Nanobody substitutions against sporulation protein YabP

The target is sporulation protein YabP, from Bacillaceae: MDSTGGKTVEHDVTMRGRKVIEITGVKQVESFDSEEFLLETVMGFLSIRGQNLQMKNLDVDKGVVSIKGKVYDLVYVDEHGGDKAKGLFSKLFK

The starting nanobody, numbered sequentially along its chain: QVQLQESGGGLVQAGGSLRLSCAASGTTIKNKIMGWYRQAPGKQREWVAGINTRGNTNYADFVKGRFTISRDNAKNTVFLQMNSLKPEDTAVYYCNRLHFYRYYDDLPWGKGTQVTVSS

This is the structural model for those sequences.
């Protein structure tokens, strides 16, 4: 229950109506605007692209992020095929 | 619509310095990881430097501590201080948010600013 101080959160992605997306297992919101969110998750870095994206909720203690907007793509960027350089930009500069 | 305007380039002798600026409009940069990129003729655009939302920075190996990226969120502007310039730094320099696409790049790019380093 928890050697990790209560941060044992499974990583799930739930999208309802292509209008709201909830992500769990989030360690940090690295970057965001109305067209892209970049999240560090327990399962890697996740890029969410879309239109009119807004962060509805952020619960840092539970590692949950809710985003409203029209989602186009979800991509785990730690497996990009072209640029291994810089170790995923040195873990996005820490 | 997002617009990025780079400035500060020019012709400089090897060993010289330049300071580049990038003013963003149509978006705010404060919640974005920002970066500088460069493209020499016939080559692909390559990442040069980045700065995250906390102010932490990282650089490509080929700049070897010669360049410094910074940001002024109040002015919605990113800077690149370039010291000890070499002829191989000759390129058009661009700024943009940091983004990873596996397939292609559809980010809005500015016109860039030309840096020419003579020997």
């Amino acid at each position: 229950m928890d050697s990790t101080g209560g941060k044992t959160v499974e990583h799930d992605v739930t999208m309802r109506g292509r209008k709201v997306i909830e992500i769990t297992g989030v360690k940090q919101v690295e970057s965001f605007d109305s067209e892209e969110f970049l999240l560090e998750t327990v399962m890697g870095f996740l890029s969410i692209r879309g239109q009119n994206l807004q962060m509805k909720n952020l619960d840092v203690d539970k590692g949950v992020v809710s985003i409203k907007g029209k989602v186009y793509d979800l991509v785990y960027v730690d497996e990009h095929g072209g640029d291994k350089a810089k170790g995923l930009f040195s873990k996005l500069f820490k | 619509q997002v617009q990025l305007q780079e400035s500060g380039g020019g012709l400089v002798q090897a060993g010289g310095s330049l300071r580049l600026s990038c003013a963003a409009s149509g978006t705010t940069i404060k919640n974005k990881i920002m970066g500088w990129y460069r493209q020499a003729p016939g080559k692909q655009r390559e990442w040069v430097a980045g700065i995250n939302t906390r102010g932490n920075t990282n650089y490509a190996d080929f700049v070897k501590g010669r360049f410094t990226i910074s940001r002024d969120n109040a002015k919605n502007t990113v800077f690149l201080q370039m010291n000890s310039l070499k002829p191989e730094d000759t390129a058009v320099y661009y700024c943009n948010r940091l983004h990873f696409y596996r397939y292609y790049d559809d980010l809005p790019w500015g016109k860039g600013t030309q840096v020419t380093v003579s020997s």

All structures and binding outcomes here are computed predictions, not laboratory measurements.

1. Is a binder with valine in place of Thr57, proline in place of Leu98 and lysine in place of Arg102 worth pursuing? No, it is predicted to bind far worse. It has no reliable pose. Of the three original residues, only Leu98 in CDR3 makes substantial contact, against the target's Phe89 and Phe93. Proline may distort that loop, though the substitutions cannot be judged separately.

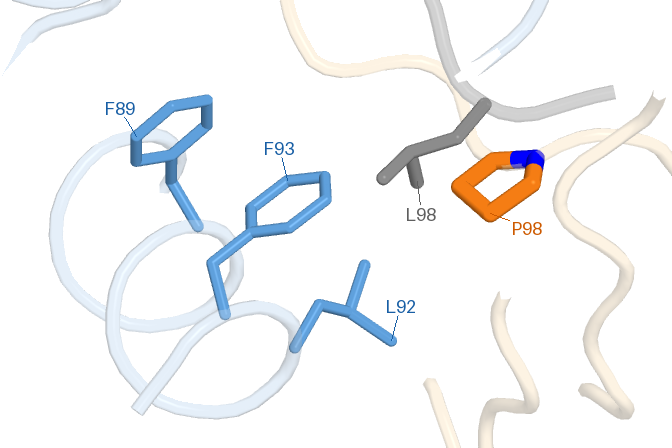
Proline in place of Leu98 near target Phe89, Leu92 and Phe93, with the old side chain gray, the new one orange and target residues blue. These views use one predicted model apiece and draw its polar contacts as dashes; the text goes by what most predictions agree on, which may be fewer bonds.

2. Do aspartate in place of Asn58, phenylalanine in place of Tyr101 and lysine in place of Leu107 improve on the parent sequence? Yes, predicted binding improves. Tyr101 only grazes the target's Arg49, whereas Phe101 lies across its Glu36, Ser47, Ile48, Arg49, Asp73 and Val75, a broader fit that may explain the gain. Asp58 keeps its predecessor's contact with target Phe93, and position 107 remains unengaged. All three are carried forward.

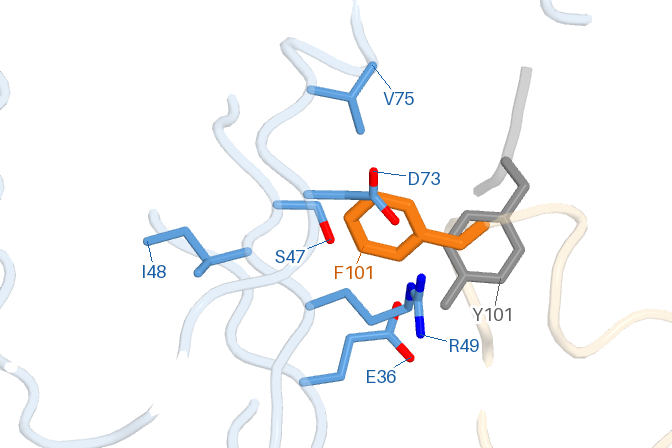
Phenylalanine in place of Tyr101, with target Glu36, Ser47, Ile48, Arg49, Asp73 and Val75.

3. What about aspartate in place of Tyr103 and histidine in place of Tyr104? Probably not worth it, as binding is predicted to fall. Both CDR3 tyrosines rest against the target's Arg49, and neither replacement holds a steady contact. Even aspartate forms no salt bridge, suggesting that opposite charge is no substitute for a well-placed ring.

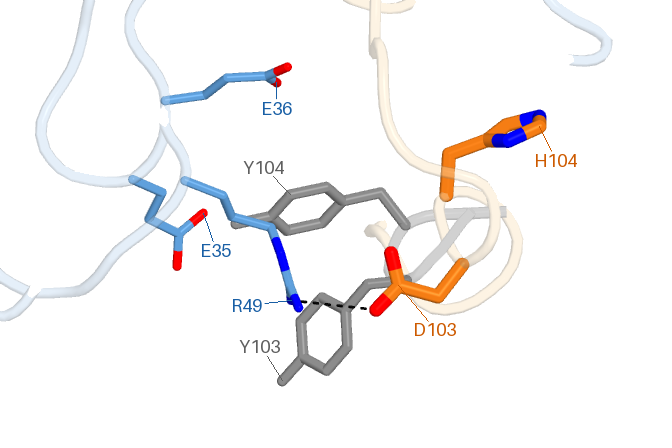
Aspartate in place of Tyr103 and histidine in place of Tyr104, near target Glu35, Glu36 and Arg49.

4. Does binding go up, go down or stay flat with tyrosine in place of Asn31, histidine in place of Arg54 and isoleucine in place of Tyr103? Sharply down, by prediction. Tyr31 in CDR1 still pairs with the backbone of target Phe32 but loses the hydrogen bond to Ser31. His54 trades a salt bridge with target Glu30 for a hydrogen bond to Gln28, and Ile103 scarcely reaches target Arg49.

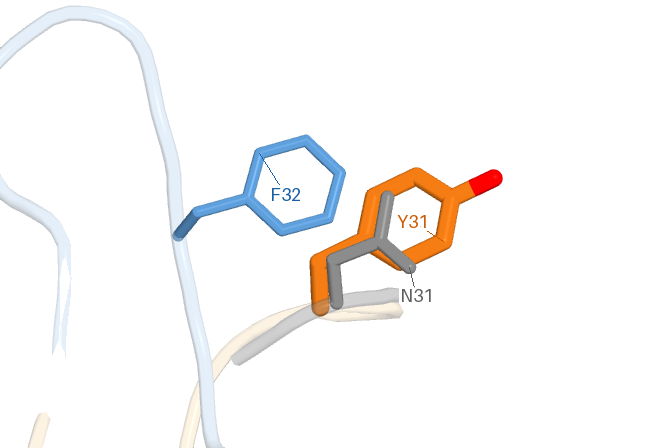
Tyrosine in place of Asn31, beside target Phe32.

5. Is a variant with arginine in place of Lys32, tyrosine in place of Phe101 and arginine in place of Tyr104 worth pursuing? Yes, it is predicted to bind better. Lys32 forms a salt bridge with target Asp33, while arginine's broader charged group also reaches Glu36 and hydrogen-bonds to Ser31. That plausibly outweighs Tyr101's smaller footprint, on target Arg49 and Val75, and the contact lost at position 104. All three join the parent sequence.

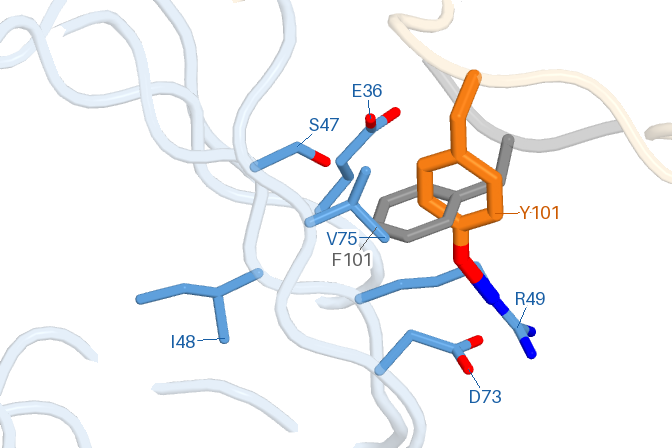
Tyrosine in place of Phe101, with target Glu36, Ser47, Ile48, Arg49, Asp73 and Val75.

6. Are histidine in place of Arg32, leucine in place of Asp58 and valine in place of Phe100 an improvement? No, they are a large predicted setback. Shorter and mostly uncharged, His32 hydrogen-bonds to target Asp33 but makes neither salt bridge. Val100 keeps Phe100's contact with target Leu38 but not with Leu92. Leu58 adds a contact with target Ser90, apparently too little to compensate.

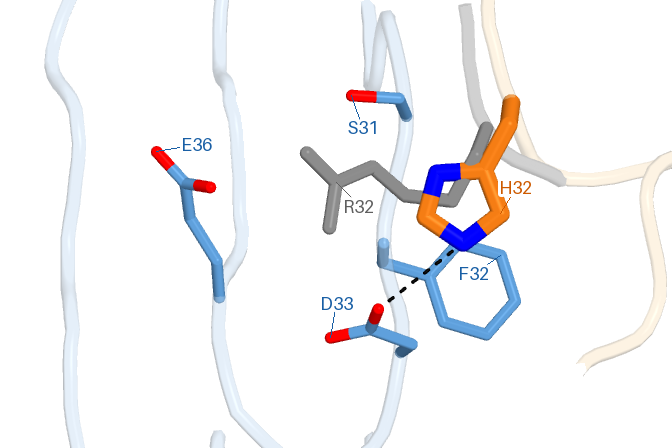
Histidine in place of Arg32, with target Ser31, Phe32, Asp33 and Glu36.

7. Is it worth putting leucine in place of Asn52, lysine in place of Arg54 and aspartate in place of Phe100? Probably not, since predicted binding drops steeply. Leu52 cannot make asparagine's hydrogen bond to the backbone of target Leu92, and Lys54 does not keep the salt bridge to target Glu30. Asp100 leaves target Leu38 and Leu92, nonpolar partners ill suited to a charge. The binder shifts, and its framework Trp47 loses target Phe89 and Phe93.

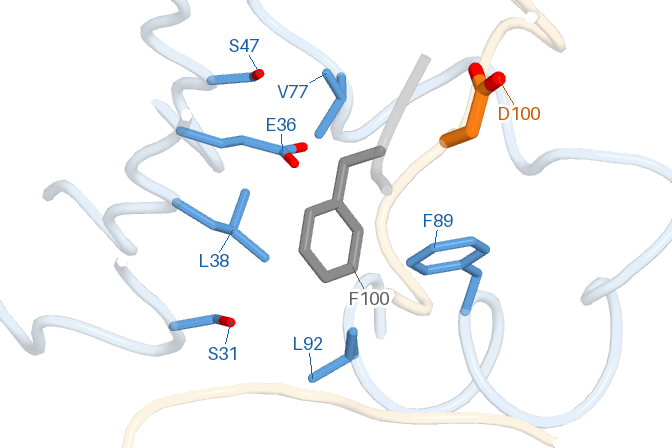
Aspartate in place of Phe100, near target Glu36, Leu38, Val77, Phe89 and Leu92.

8. Which way does binding move with phenylalanine in place of Gly50, tryptophan in place of Phe100 and histidine in place of Tyr101? Down, and far down, in the model. Phe50 reaches target Leu88 and Leu92, and Trp100 spreads from target Leu38 to Phe93, but His101 lets go of target Arg49. The binder's Trp47 again loses both target phenylalanines, so the added bulk may displace existing packing.

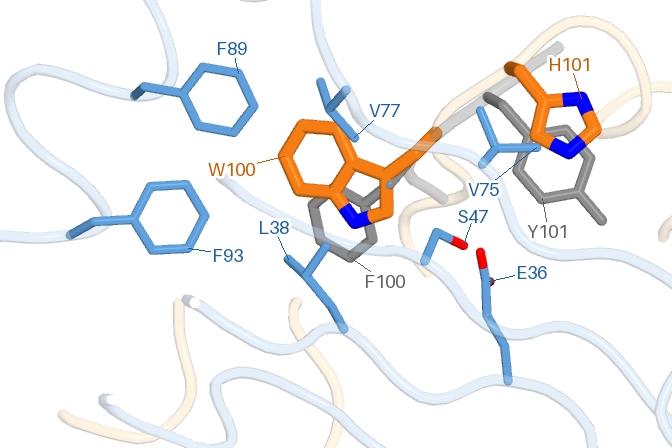
Tryptophan in place of Phe100 and histidine in place of Tyr101, with target Leu38, Ser47, Val75, Val77, Phe89 and Phe93.

9. Do lysine in place of Arg32 and proline in place of Phe100 deserve pursuing? No, the variant is expected to bind much worse. Lysine holds target Asp33 but releases Ser31 and Glu36. Proline touches target Leu38 and Phe89 but, having no amide hydrogen to donate, loses the backbone hydrogen bond to Glu36. The pose also moves.

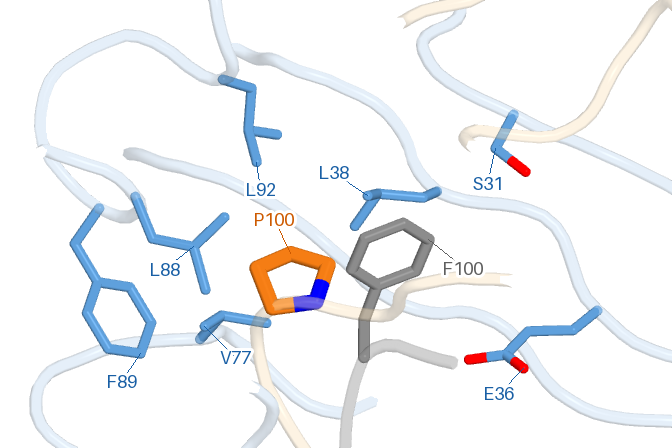
Proline in place of Phe100, near target Glu36, Leu38, Phe89 and Leu92.

10. Do serine in place of Arg32, tryptophan in place of Asn52 and phenylalanine in place of Thr57 improve on the parent sequence? No, predicted binding is far weaker. Serine is too short and neutral to replace arginine's salt bridges. Trp52 gives up the hold on target Leu92 and Phe93, Phe57 finds no steady partner, and the binder slips into a different pose.

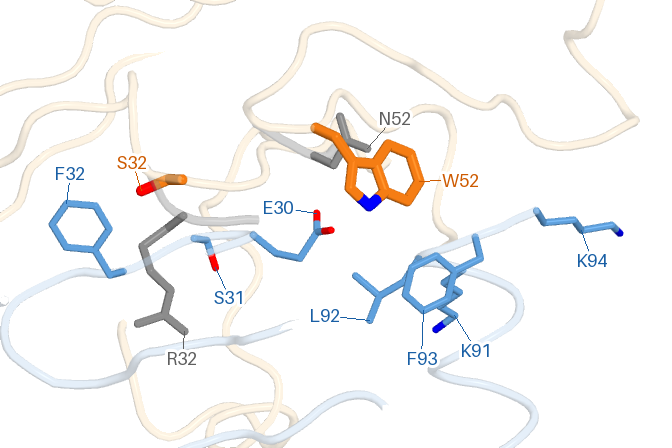
Tryptophan in place of Asn52 and serine in place of Arg32, near target Glu30, Ser31, Leu92 and Phe93.

11. Are serine in place of Gly50, threonine in place of Asn52 and tyrosine in place of Arg97 worth trying? Probably not, as a large loss of binding is predicted. No dependable pose emerges, so any explanation rests on the parent sequence. There Arg97 pairs with target Asp33 and Glu35, which neutral tyrosine cannot do, and Asn52 bonds to the backbone of target Leu92.

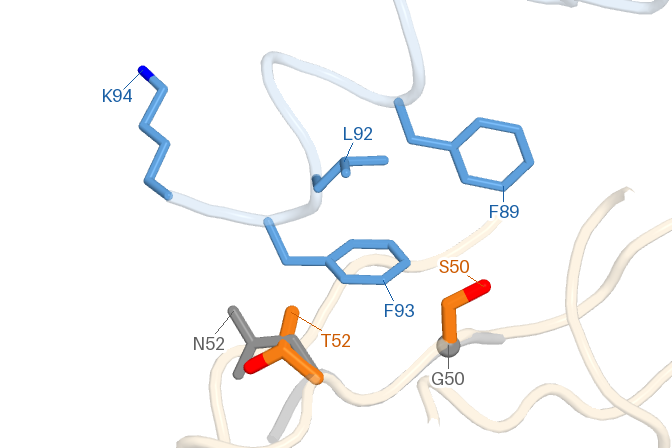
Threonine in place of Asn52 and serine in place of Gly50, laid onto the parent's pose near target Phe89, Leu92, Phe93 and Lys94.

12. Is binding up, down or flat with leucine in place of Ile51, isoleucine in place of Thr57 and isoleucine in place of Phe100? About flat, the prediction says. Both CDR2 positions only brush target Phe93, before and after. Ile100 keeps target Leu38 and exchanges Leu92 for Val77, suggesting that a sizeable nonpolar side chain can serve without a ring. The parent sequence stays.

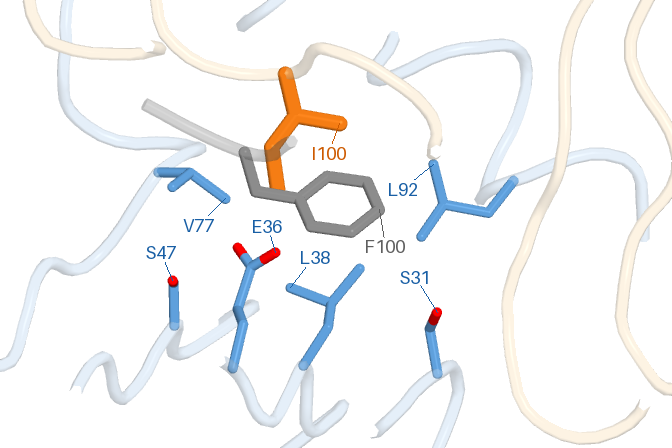
Isoleucine in place of Phe100, with target Leu38, Val77 and Leu92.

13. Is a variant with proline in place of Phe100 and leucine in place of Tyr101 worth pursuing? No, its modelled binding is worse. Both new residues touch target Val77, but position 100 loses target Leu92 and the backbone bond to Glu36, and position 101 leaves target Arg49 and Val75. The fall is milder than in step 9, perhaps because the binder keeps Arg32.

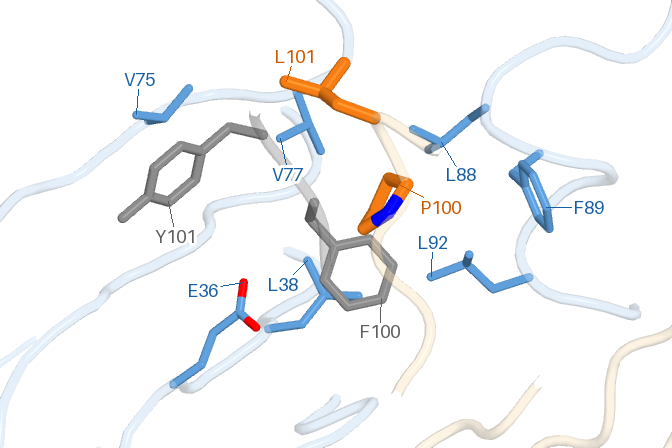
Proline in place of Phe100 and leucine in place of Tyr101, near target Glu36, Leu38, Val75 and Val77.

14. Are valine in place of Ile51, tyrosine in place of Phe100 and glutamine in place of Tyr101 an improvement? No, they are predicted to be roughly on par. Val51 remains peripheral. Tyr100 keeps a ring against target Leu38 and adds a hydrogen bond to Ser31, while Gln101 keeps target Val75 and swaps Arg49 for Val77. Gains and losses may cancel, and none of the three is kept.

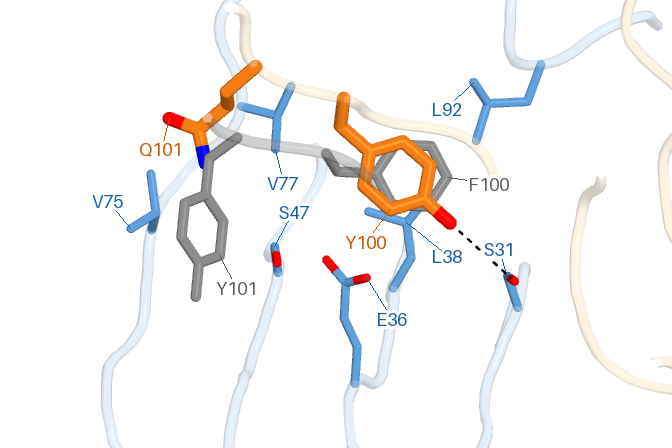
Tyrosine in place of Phe100 and glutamine in place of Tyr101, with target Ser31, Glu36, Leu38, Val75 and Val77.

15. What about glutamine in place of Arg32, threonine in place of Ile33 and leucine in place of Arg102? Probably not worthwhile, with binding expected to fall a long way. The variant cannot be placed with confidence. Arg102 has no steady partner, so suspicion falls on CDR1, where glutamine removes the charge facing target Asp33 and Glu36, and threonine offers less nonpolar surface to target Leu92 and Phe93.

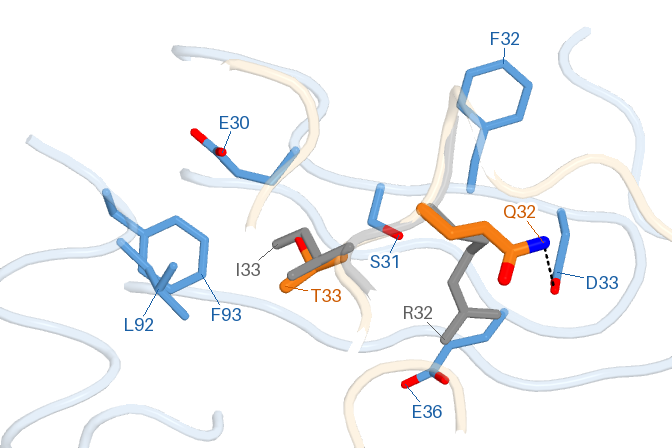
Glutamine in place of Arg32 and threonine in place of Ile33, near target Ser31, Asp33, Glu36, Leu92 and Phe93.

16. Which way does binding go with methionine in place of Ile33, serine in place of Ile51 and aspartate in place of Tyr103? Down, by prediction. Met33 preserves isoleucine's contacts with target Ser31, Leu92 and Phe93, and Ser51 stays marginal. Asp103 abandons target Arg49, as in step 3, making it a plausible cause, though the binder's Trp47 also loses target Phe89.

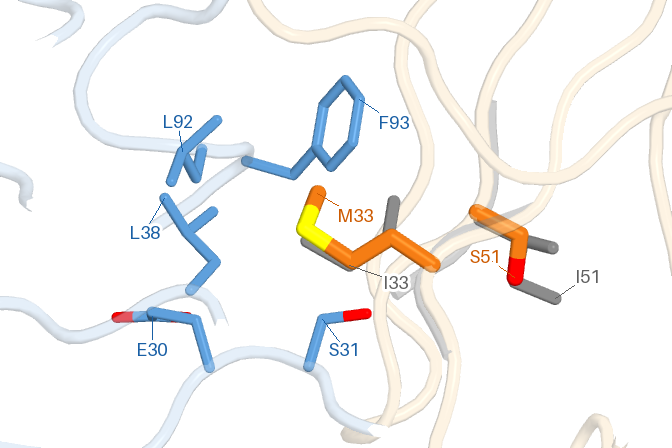
Methionine in place of Ile33 and serine in place of Ile51, near target Ser31, Leu92 and Phe93.

17. Are phenylalanine in place of Leu98 and arginine in place of His99 worth pursuing? Yes, better binding is predicted. His99 hardly reaches target Glu36, whereas the longer, charged Arg99 forms a salt bridge with it, despite lying near the target's positive Arg49. Phe98 keeps target Phe89 but not Phe93. Nearby, the binder's Phe100 gains target Phe45 and its Tyr103 bonds to target Asp73, while its Arg54 loses the salt bridge to target Glu30. Both substitutions are kept.

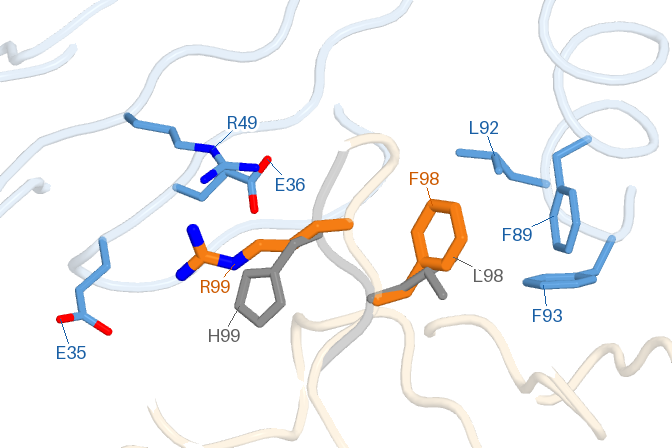
Phenylalanine in place of Leu98 and arginine in place of His99, with target Glu36, Arg49, Phe89 and Phe93.

Step 17 gives the best design overall, predicted with a confident interface to bind far better than the start: QVQLQESGGGLVQAGGSLRLSCAASGTTIKNRIMGWYRQAPGKQREWVAGINTRGNTDYADFVKGRFTISRDNAKNTVFLQMNSLKPEDTAVYYCNRFRFYRYRDDKPWGKGTQVTVSS

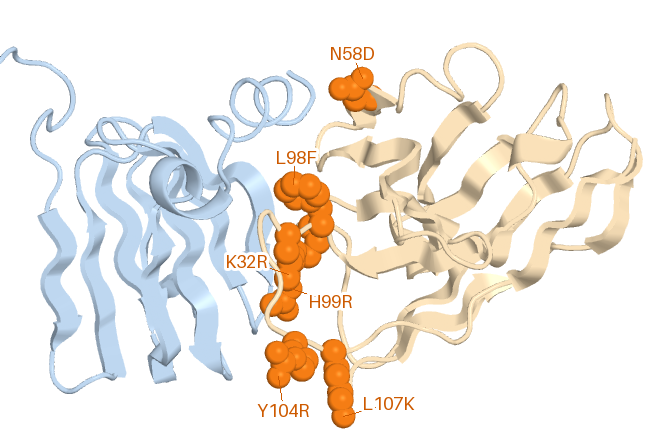
The final complex, with the target pale blue, the binder pale orange and side chains that differ from the start as orange spheres.

What does YabP want from a binder? The predictions favor arginines at binder positions 32, 97 and 99, facing the target's acidic Asp33, Glu35 and Glu36. They favor nonpolar side chains at binder positions 33, 47 and 98 against the patch formed by target Phe89, Leu92 and Phe93, with Asn52 bonding to the backbone there. Position 100 suits phenylalanine against target Leu38, with isoleucine or tyrosine apparently tolerated. Around target Arg49 and Asp73, the favored binder residues are an aromatic ring at 101, tyrosine at 103 and aspartate at 106.

The predictions disfavor shorter or neutral residues at binder position 32, bulk at 50 and 52, proline at 98 or 100, valine or aspartate at 100, and loss of the ring at 103. Because every step combines substitutions, these preferences are inferences from groups of changes.